Mutations in a minibinder directed at a Sutterella HAD-IA family hydrolase

The target was a HAD-IA family hydrolase from Sutterella.

Target sequence: MTARTEPGFPGTVPFLHSHPSVWIFDMDDTLLASSAGILDEVHDLMNDFLIRRMGFSAQKANFLREYYWRTYGSTFIGLWRCHGVDPRVFLPAVHDFDYAPYLAGLKSMRSVLSKFPGRRVLMTNGPRNYADAILPAIGLRSFFDLEVTSSDMRVFGDWRPKPSVSMMKALAARLGVRPRDAVLIDDSLLNLRAAKLAGMRTVWCIGMRRRHAGLRMPWNAPMAHPAVDLVVHDVEELLRRIGRI

Starting binder sequence: MDEEYYKRLFRMMKAGIAKSNNPRLRELRDQLEEAEEFIDDEEEFQERLDILYERYLRYKNGLY

Folding the sequences together gives this model.
């Protein structure tokens, strides 16, 4: 271990392991339970945008919002590619609502995330205005060594949000590390697949989504997934099991 | 990625959906059938299954 390794350690070879030096955190459903209300507001505003500004019926708007998310990994990419909708107009507009009802009582993540060794990086497909509203509410104002939002995922006029393999590689290069020295913590298998294909380590965060009222099922471990190195419920569990990465 | 893993995942989800009374799990049947049409396109098949597995696992564990 780098923290405990000393030169001349008797009977050991200190170069046999590599610890991650960069921790890349997703925001939605990884650092807060966004699906418990915030994402419903965003989805409603997306449908409103498609109805009011693009002239779709309510049914078609709802179908296209989900279809583009499913097909391209992000609704805004589908809108950009298929309709020429500028993400710099779309994303801020659909994230412009009163967050206060959803942010009250949220737990600060600062003490937990500060214990991760090395650099901590935010990588979210959400726009800057959204990140600026959420991060203070979870104790992470000015916390990350780098914050990557949707506006940072544009390369020569092309949008490359998660789950872009090339954007994952570009991020590692920007950070000056080999991909294997970076870990993506994310709730989306598509994002983890892209990170794994880029050569990163991957943590699947599965416990931040809202549970159905009155349904309490025994938690079944997921099948071992080739894109996933570790499954955790939240970042506190990740910290407790950090030696497993 | 590991083609045998994804074939096992497909079979597991198909069986789990077929024997479930959960209407949310049953919603995934058509999408799983659609994904099967891409079984010879490794990248497309695997990406579609990863999306479906996220939903399958959430619904099976009582999540949204």
């Amino acid at each position: 271990m780098t923290a405990r390794t000393e030169p001349g350690f008797p009977g050991t070879v200190p170069f046999l392991h590599s610890h991650p030096s960069v921790w890349i955190f997703d925001m939605d459903d990884t650092l807060l339970a966004s699906s418990a209300g915030i994402l419903d507001e965003v989805h409603d505003l997306m449908n409103d945008f498609l109805i009011r500004r693009m002239g779709f019926s309510a049914q078609k708007a709802n179908f296209l919002r989900e279809y583009y998310w499913r097909t391209y990994g992000s609704t805004f990419i589908g809108l950009w590619r298929c309709h020429g909708v500028d993400p710099r107009v779309f994303l801020p507009a659909v994230h412009d609502f009163d967050y206060a009802p959803y942010l009250a009582g949220l737990k600060s993540m600062r003490s937990v995330l500060s214990k991760f060794p090395g650099r901590r990086v935010l990588m979210t497909n959400g726009p800057r205005n959204y990140a600026d509203a959420i991060l203070p509410a979870i104790g992470l104002r000015s916390f990350f060594d780098l914050e990557v939002t949707s506006s940072d995922m544009r390369v020569f006029g092309d949008w490359r949000p998660k789950p872009s393999v090339s954007m994952m590689k570009a991020l590692a290069a920007r950070l000056g590390v080999r991909p294997r020295d970076a870990v993506l913590i994310d709730d989306s298998l598509l994002n983890l697949r892209a990170a794994k294909l880029a050569g990163m380590r991957t943590v699947w965060c599965i416990g931040m989504r809202r549970r159905h009222a009155g349904l309490r099922m025994p938690w079944n471990a997921p099948m071992a997934h080739p894109a996933v190195d570790l499954v955790v419920h939240d970042v506190e569990e990740l910290l407790r099991r950090i030696g497993r990465i | 990625m590991d083609e045998e893993y994804y074939k096992r995942l497909f079979r597991m989800m198909k069986a789990g959906i077929a024997k479930s009374n959960n209407p949310r799990l049953r919603e995934l049947r058509d999408q799983l059938e659609e994904a099967e049409e891409f079984i010879d396109d490794e990248e497309e098949f695997q990406e579609r299954l990863d999306i479906l597995y996220e939903r399958y696992l959430r619904y099976k564990n009582g999540l949204y």

All structures and binding effects described here, however plausible, were computed rather than measured.

The first variant, Leu9Asp, ranked worse than the starting design, which remained the reference, meaning the best design so far. Leu9, in the binder's first helix, had only grazed target Met223, and the variant could not be placed reliably on the target. So marginal a contact offered little explanation, although the leucine may have supported the binder's own fold.

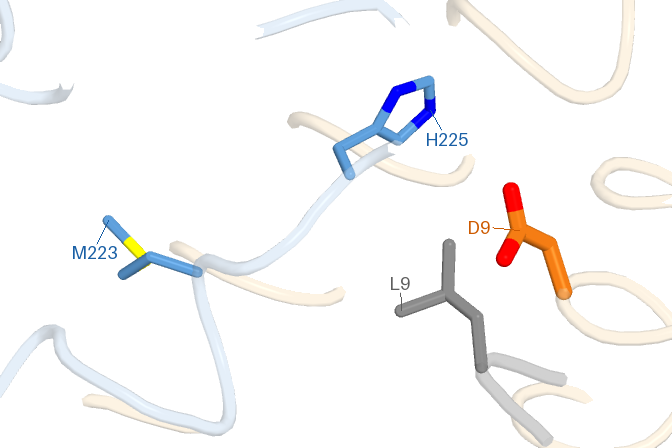
Leu9Asp near target Met223 and His225, with the old side chain in gray, the new one in orange and target residues in blue. Only one of the repeated predictions is pictured each time, with dashes for its possible hydrogen bonds; the description keeps to bonds found in a majority of the models.

Tyr5Met, in the same helix, was predicted to bind worse. Tyr5 had rested against target Met223, Ala224, His225 and Pro226, whereas the methionine variant had no well-defined binding mode. A flexible chain was probably a poor substitute for a flat, rigid ring against this loop.

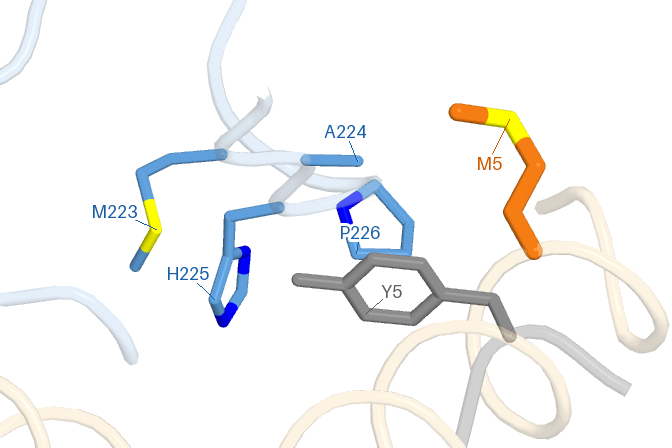
Tyr5Met with target Met223, Ala224, His225 and Pro226.

Leu9Trp was predicted to be damaging. The leucine's light touch on target Met223 gave way to an uncertain complex. Since a large aromatic residue and a small charged one had both fared worse, the position may have needed leucine's particular shape.

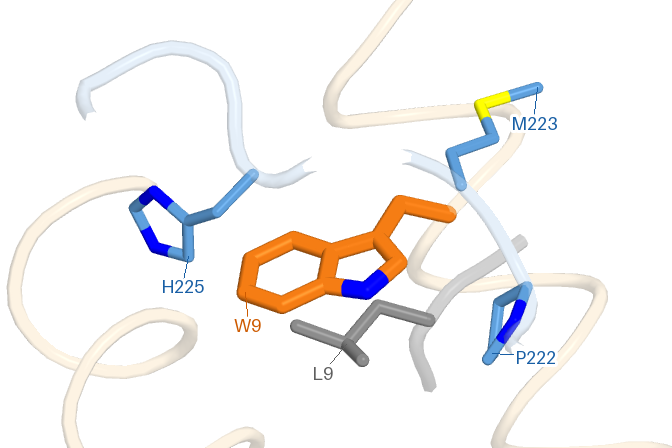
Leu9Trp with target Pro222, Met223 and His225.

With Asn61Arg, near the end of the binder's third helix, predicted affinity fell. Asn61 had lain against target Trp219 and hydrogen-bonded to the backbone of Asn220. The arginine variant found no dependable placement, perhaps because a long, charged side chain suited this largely nonpolar target loop poorly.

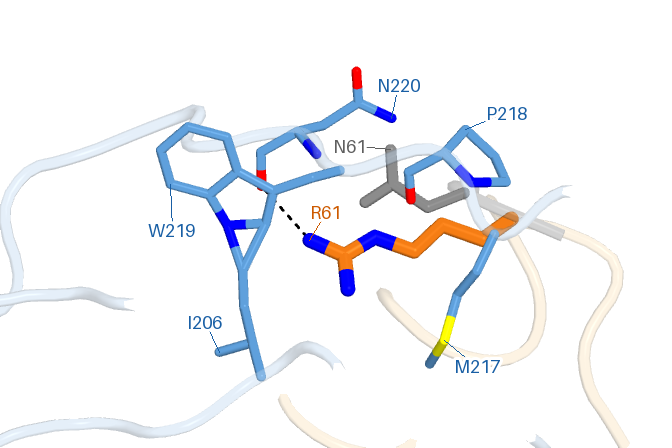
Asn61Arg with target Ile206, Met217, Pro218, Trp219 and Asn220.

Ile51Glu also ranked worse. Ile51, midway along the third helix, had nestled against target Trp69, Arg70 and Leu190, and with glutamate the docking became uncertain. Despite the nearby arginine, the site appeared to call for a hydrophobic residue, since burying a carboxylate means stripping away its water.

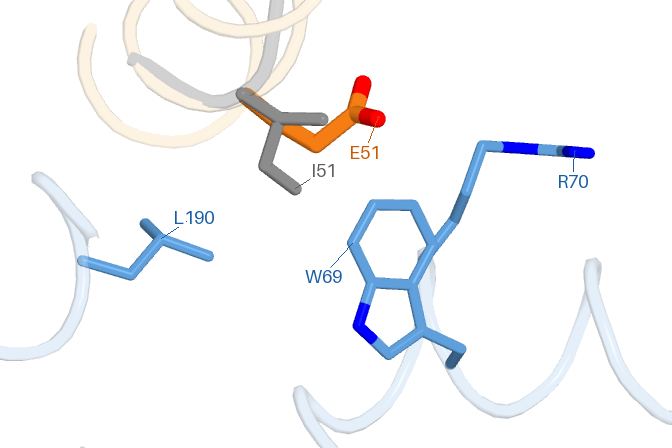
Ile51Glu with target Trp69, Arg70 and Leu190.

Arg8Val, in the first helix, was predicted to bind worse. Arg8 had only brushed target Met223, and the variant yielded no trustworthy complex. The contacts did not explain the loss, though valine's low helix propensity may have contributed.

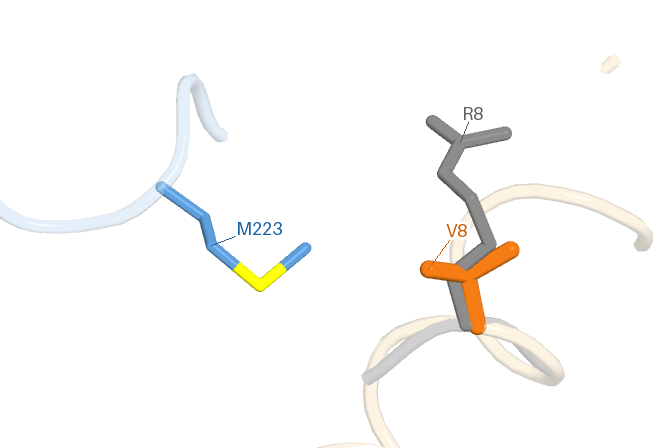
Arg8Val, laid onto the earlier design's pose, with target Met223.

Arg55Ile was predicted to be advantageous and became the reference. In the third helix, Arg55 had formed a salt bridge with target Glu66 but also sat close to the positive charge of target Arg70. Isoleucine instead packed against Trp69 and Arg70. Elsewhere, binder Glu27 gained a salt bridge to Arg70, Ile51 reached target Tyr72, and binder Tyr6 exchanged a hydrogen bond to His225 for contact with Pro226. Nonpolar packing and relief of repulsion apparently outweighed the lost salt bridge.

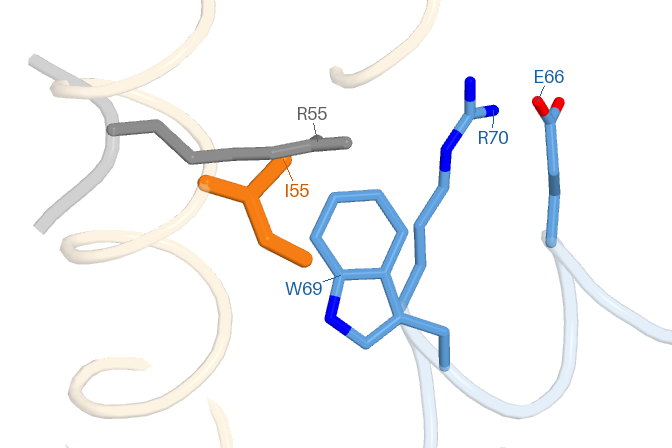
Arg55Ile with target Glu66, Trp69 and Arg70.

Ile51Asn ranked far worse than this new reference. Ile51 had by then been lying against target Arg70, Tyr72, Gly73 and Leu190, and the asparagine variant could not be docked with any certainty. As even a neutral polar residue fared badly, the likely problem shared with glutamate was the loss of hydrophobic bulk.

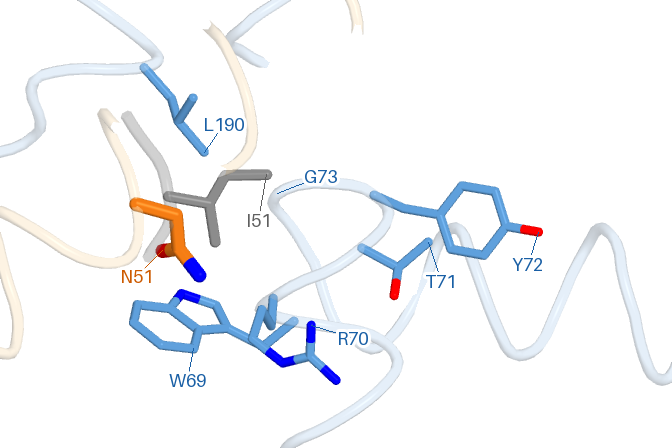
Ile51Asn with target Trp69, Arg70, Thr71, Tyr72, Gly73 and Leu190.

Predicted affinity fell with Gln46His, in the third helix. Gln46 had both lain against target Arg193 and hydrogen-bonded to it, while histidine scarcely reached it. Binder Met1 and Glu47 also lost contact with Arg193, and Tyr6 left Pro226. Hydrogen bonds gained from Tyr6 to target His225 and from binder Tyr53 to the backbone of Met223 did not compensate. Glutamine's flexible amide seemed better able to meet the arginine than the stiffer ring.

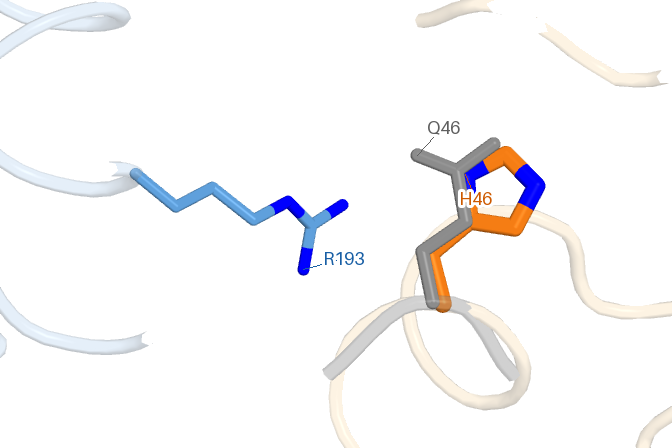
Gln46His with target Arg193.

Leu9Val was predicted to bind far worse. Leu9 made no lasting target contact in the reference, yet the valine variant had no reliable binding mode. Direct contacts could not account for this. Together with the aspartate and tryptophan results, it suggested that leucine helped to hold the binder's helices in shape.

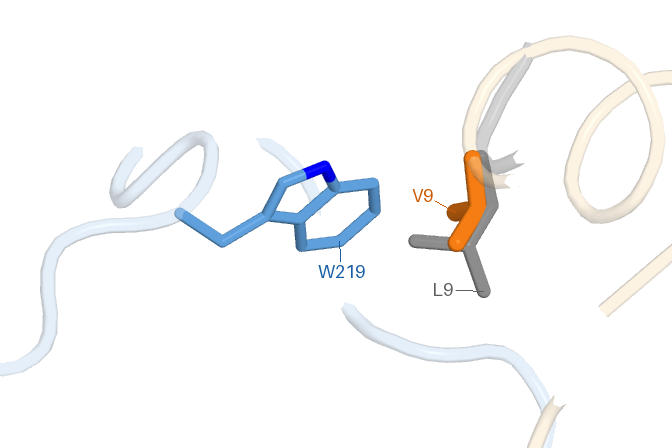
Leu9Val, laid onto the earlier design's pose, with target Trp219.

Tyr5Phe ranked far better and was adopted, in combination with Ile55, as the reference. Phenylalanine lay against target Met223, His225 and Pro226, just as tyrosine had. Elsewhere, binder Tyr6 lost contact with Pro226 and binder Tyr59 with Trp69, so the contacts did not explain the large gain. Set beside Tyr5Met, the result suggested that the ring was valuable, while its hydroxyl may have been costly to bury.

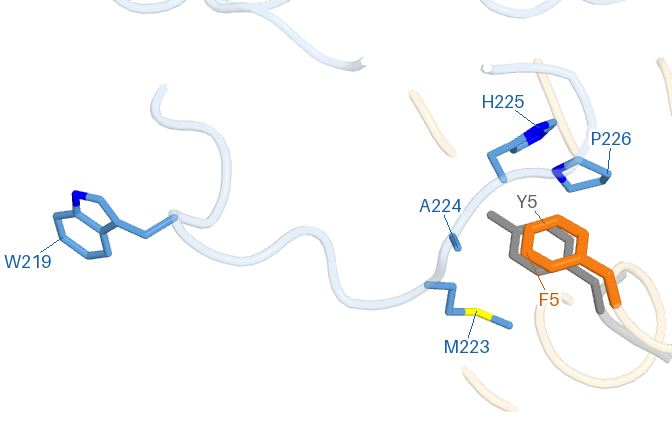
Tyr5Phe with target Trp219, Met223, Ala224, His225 and Pro226.

Ile55Gln was predicted to be highly damaging. Isoleucine had packed against target Trp69 and Arg70, but glutamine kept no stable hold on the target. Binder Glu34 lost its hydrogen bond to Tyr67, Glu47 left Arg193 and Ile51 left Tyr72, although Tyr53 gained contact with target Trp204. Glutamine was as uncharged as isoleucine, so the earlier benefit at position 55 probably owed much to nonpolar packing, beyond the removal of a charge.

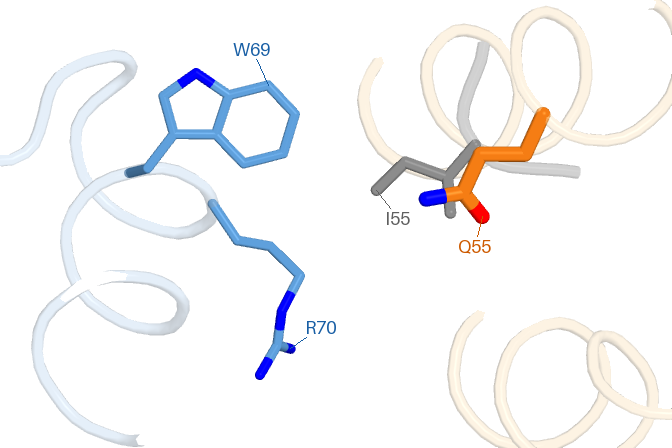
Ile55Gln with target Trp69 and Arg70.

With Met1Arg, predicted affinity fell sharply. Met1, at the binder's N-terminus, had lain against target Lys196, Leu197, Pro226 and Ala227, and the variant's position on the target was unresolved. Arginine would have brought a positive charge into a mostly nonpolar patch bordered by lysine, a plausible source of the penalty.

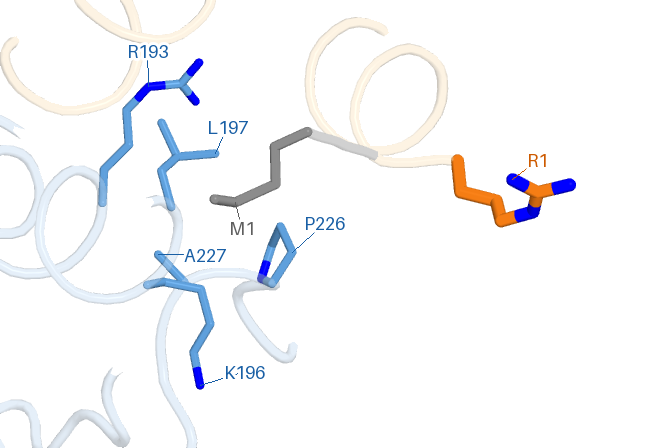
Met1Arg, laid onto the earlier design's pose, with target Arg193, Lys196, Leu197, Pro226 and Ala227.

Asn61Tyr was predicted to bind better and joined Phe5 and Ile55 in the reference. Asn61 had by then only skimmed target Met217 and Pro218, whereas tyrosine packed against both and against Ala221. Binder Tyr53 also gained contact with Trp204, and binder Glu54 formed a salt bridge with target Arg209. Arginine had fared worse here in the starting design, so a broad aromatic face probably mattered more than added length.

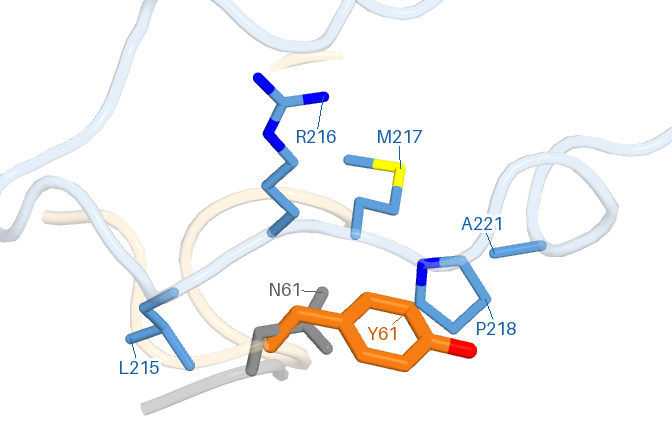
Asn61Tyr with target Leu215, Arg216, Met217, Pro218 and Ala221.

Arg24Lys, in the second helix, was predicted to be tolerated, ranking about level with the reference, which was retained. Both side chains placed a positive charge near target Arg70, so any repulsion presumably persisted.

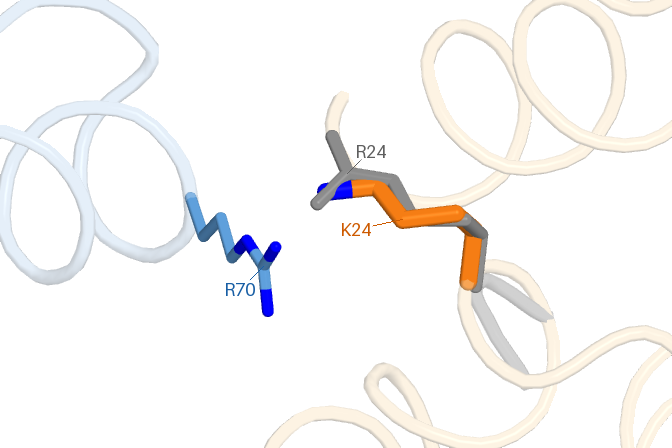
Arg24Lys with target Arg70.

The best design overall carried Tyr5Phe, Arg55Ile and Asn61Tyr. It ranked far better than the starting design, and its interface was predicted with confidence.

Final binder sequence: MDEEFYKRLFRMMKAGIAKSNNPRLRELRDQLEEAEEFIDDEEEFQERLDILYEIYLRYKYGLY

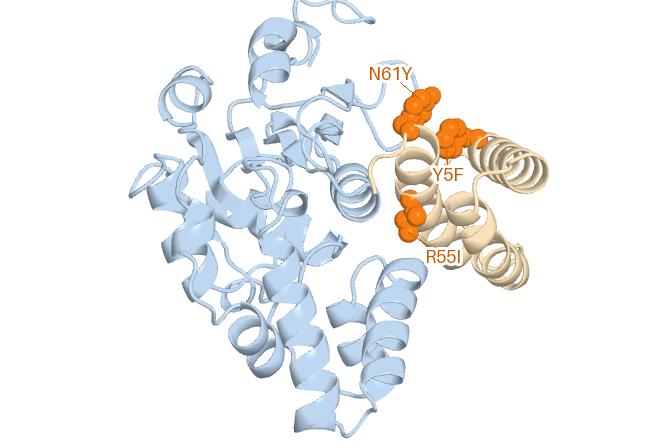
The whole final complex, with the target in pale blue, the binder in pale orange and the side chains that differ from the start as orange spheres.

For this target, the predictions favored nonpolar side chains at several distinct patches. Ile51 and Ile55 covered the region around target Trp69, Arg70, Tyr72 and Leu190. Phe5 supplied an aromatic ring without a hydroxyl against Met223, His225 and Pro226, Tyr61 supplied another against Met217, Pro218 and Ala221, and Met1 lay beside Leu197 and Ala227. Among polar contacts, Gln46 was preferred to histidine at target Arg193. Binder Glu27 and Glu54 paired with Arg70 and Arg209, Asp50 hydrogen-bonded to His225, and Tyr53 and Leu57 packed against Trp204, though none of these was tested by mutation.

The predictions disfavored polar or charged residues at binder positions 51 and 55, arginine at 1 and 61, and methionine at 5. They also favored keeping Leu9 and, on the evidence of one substitution, Arg8, even though neither made substantial contact with the target.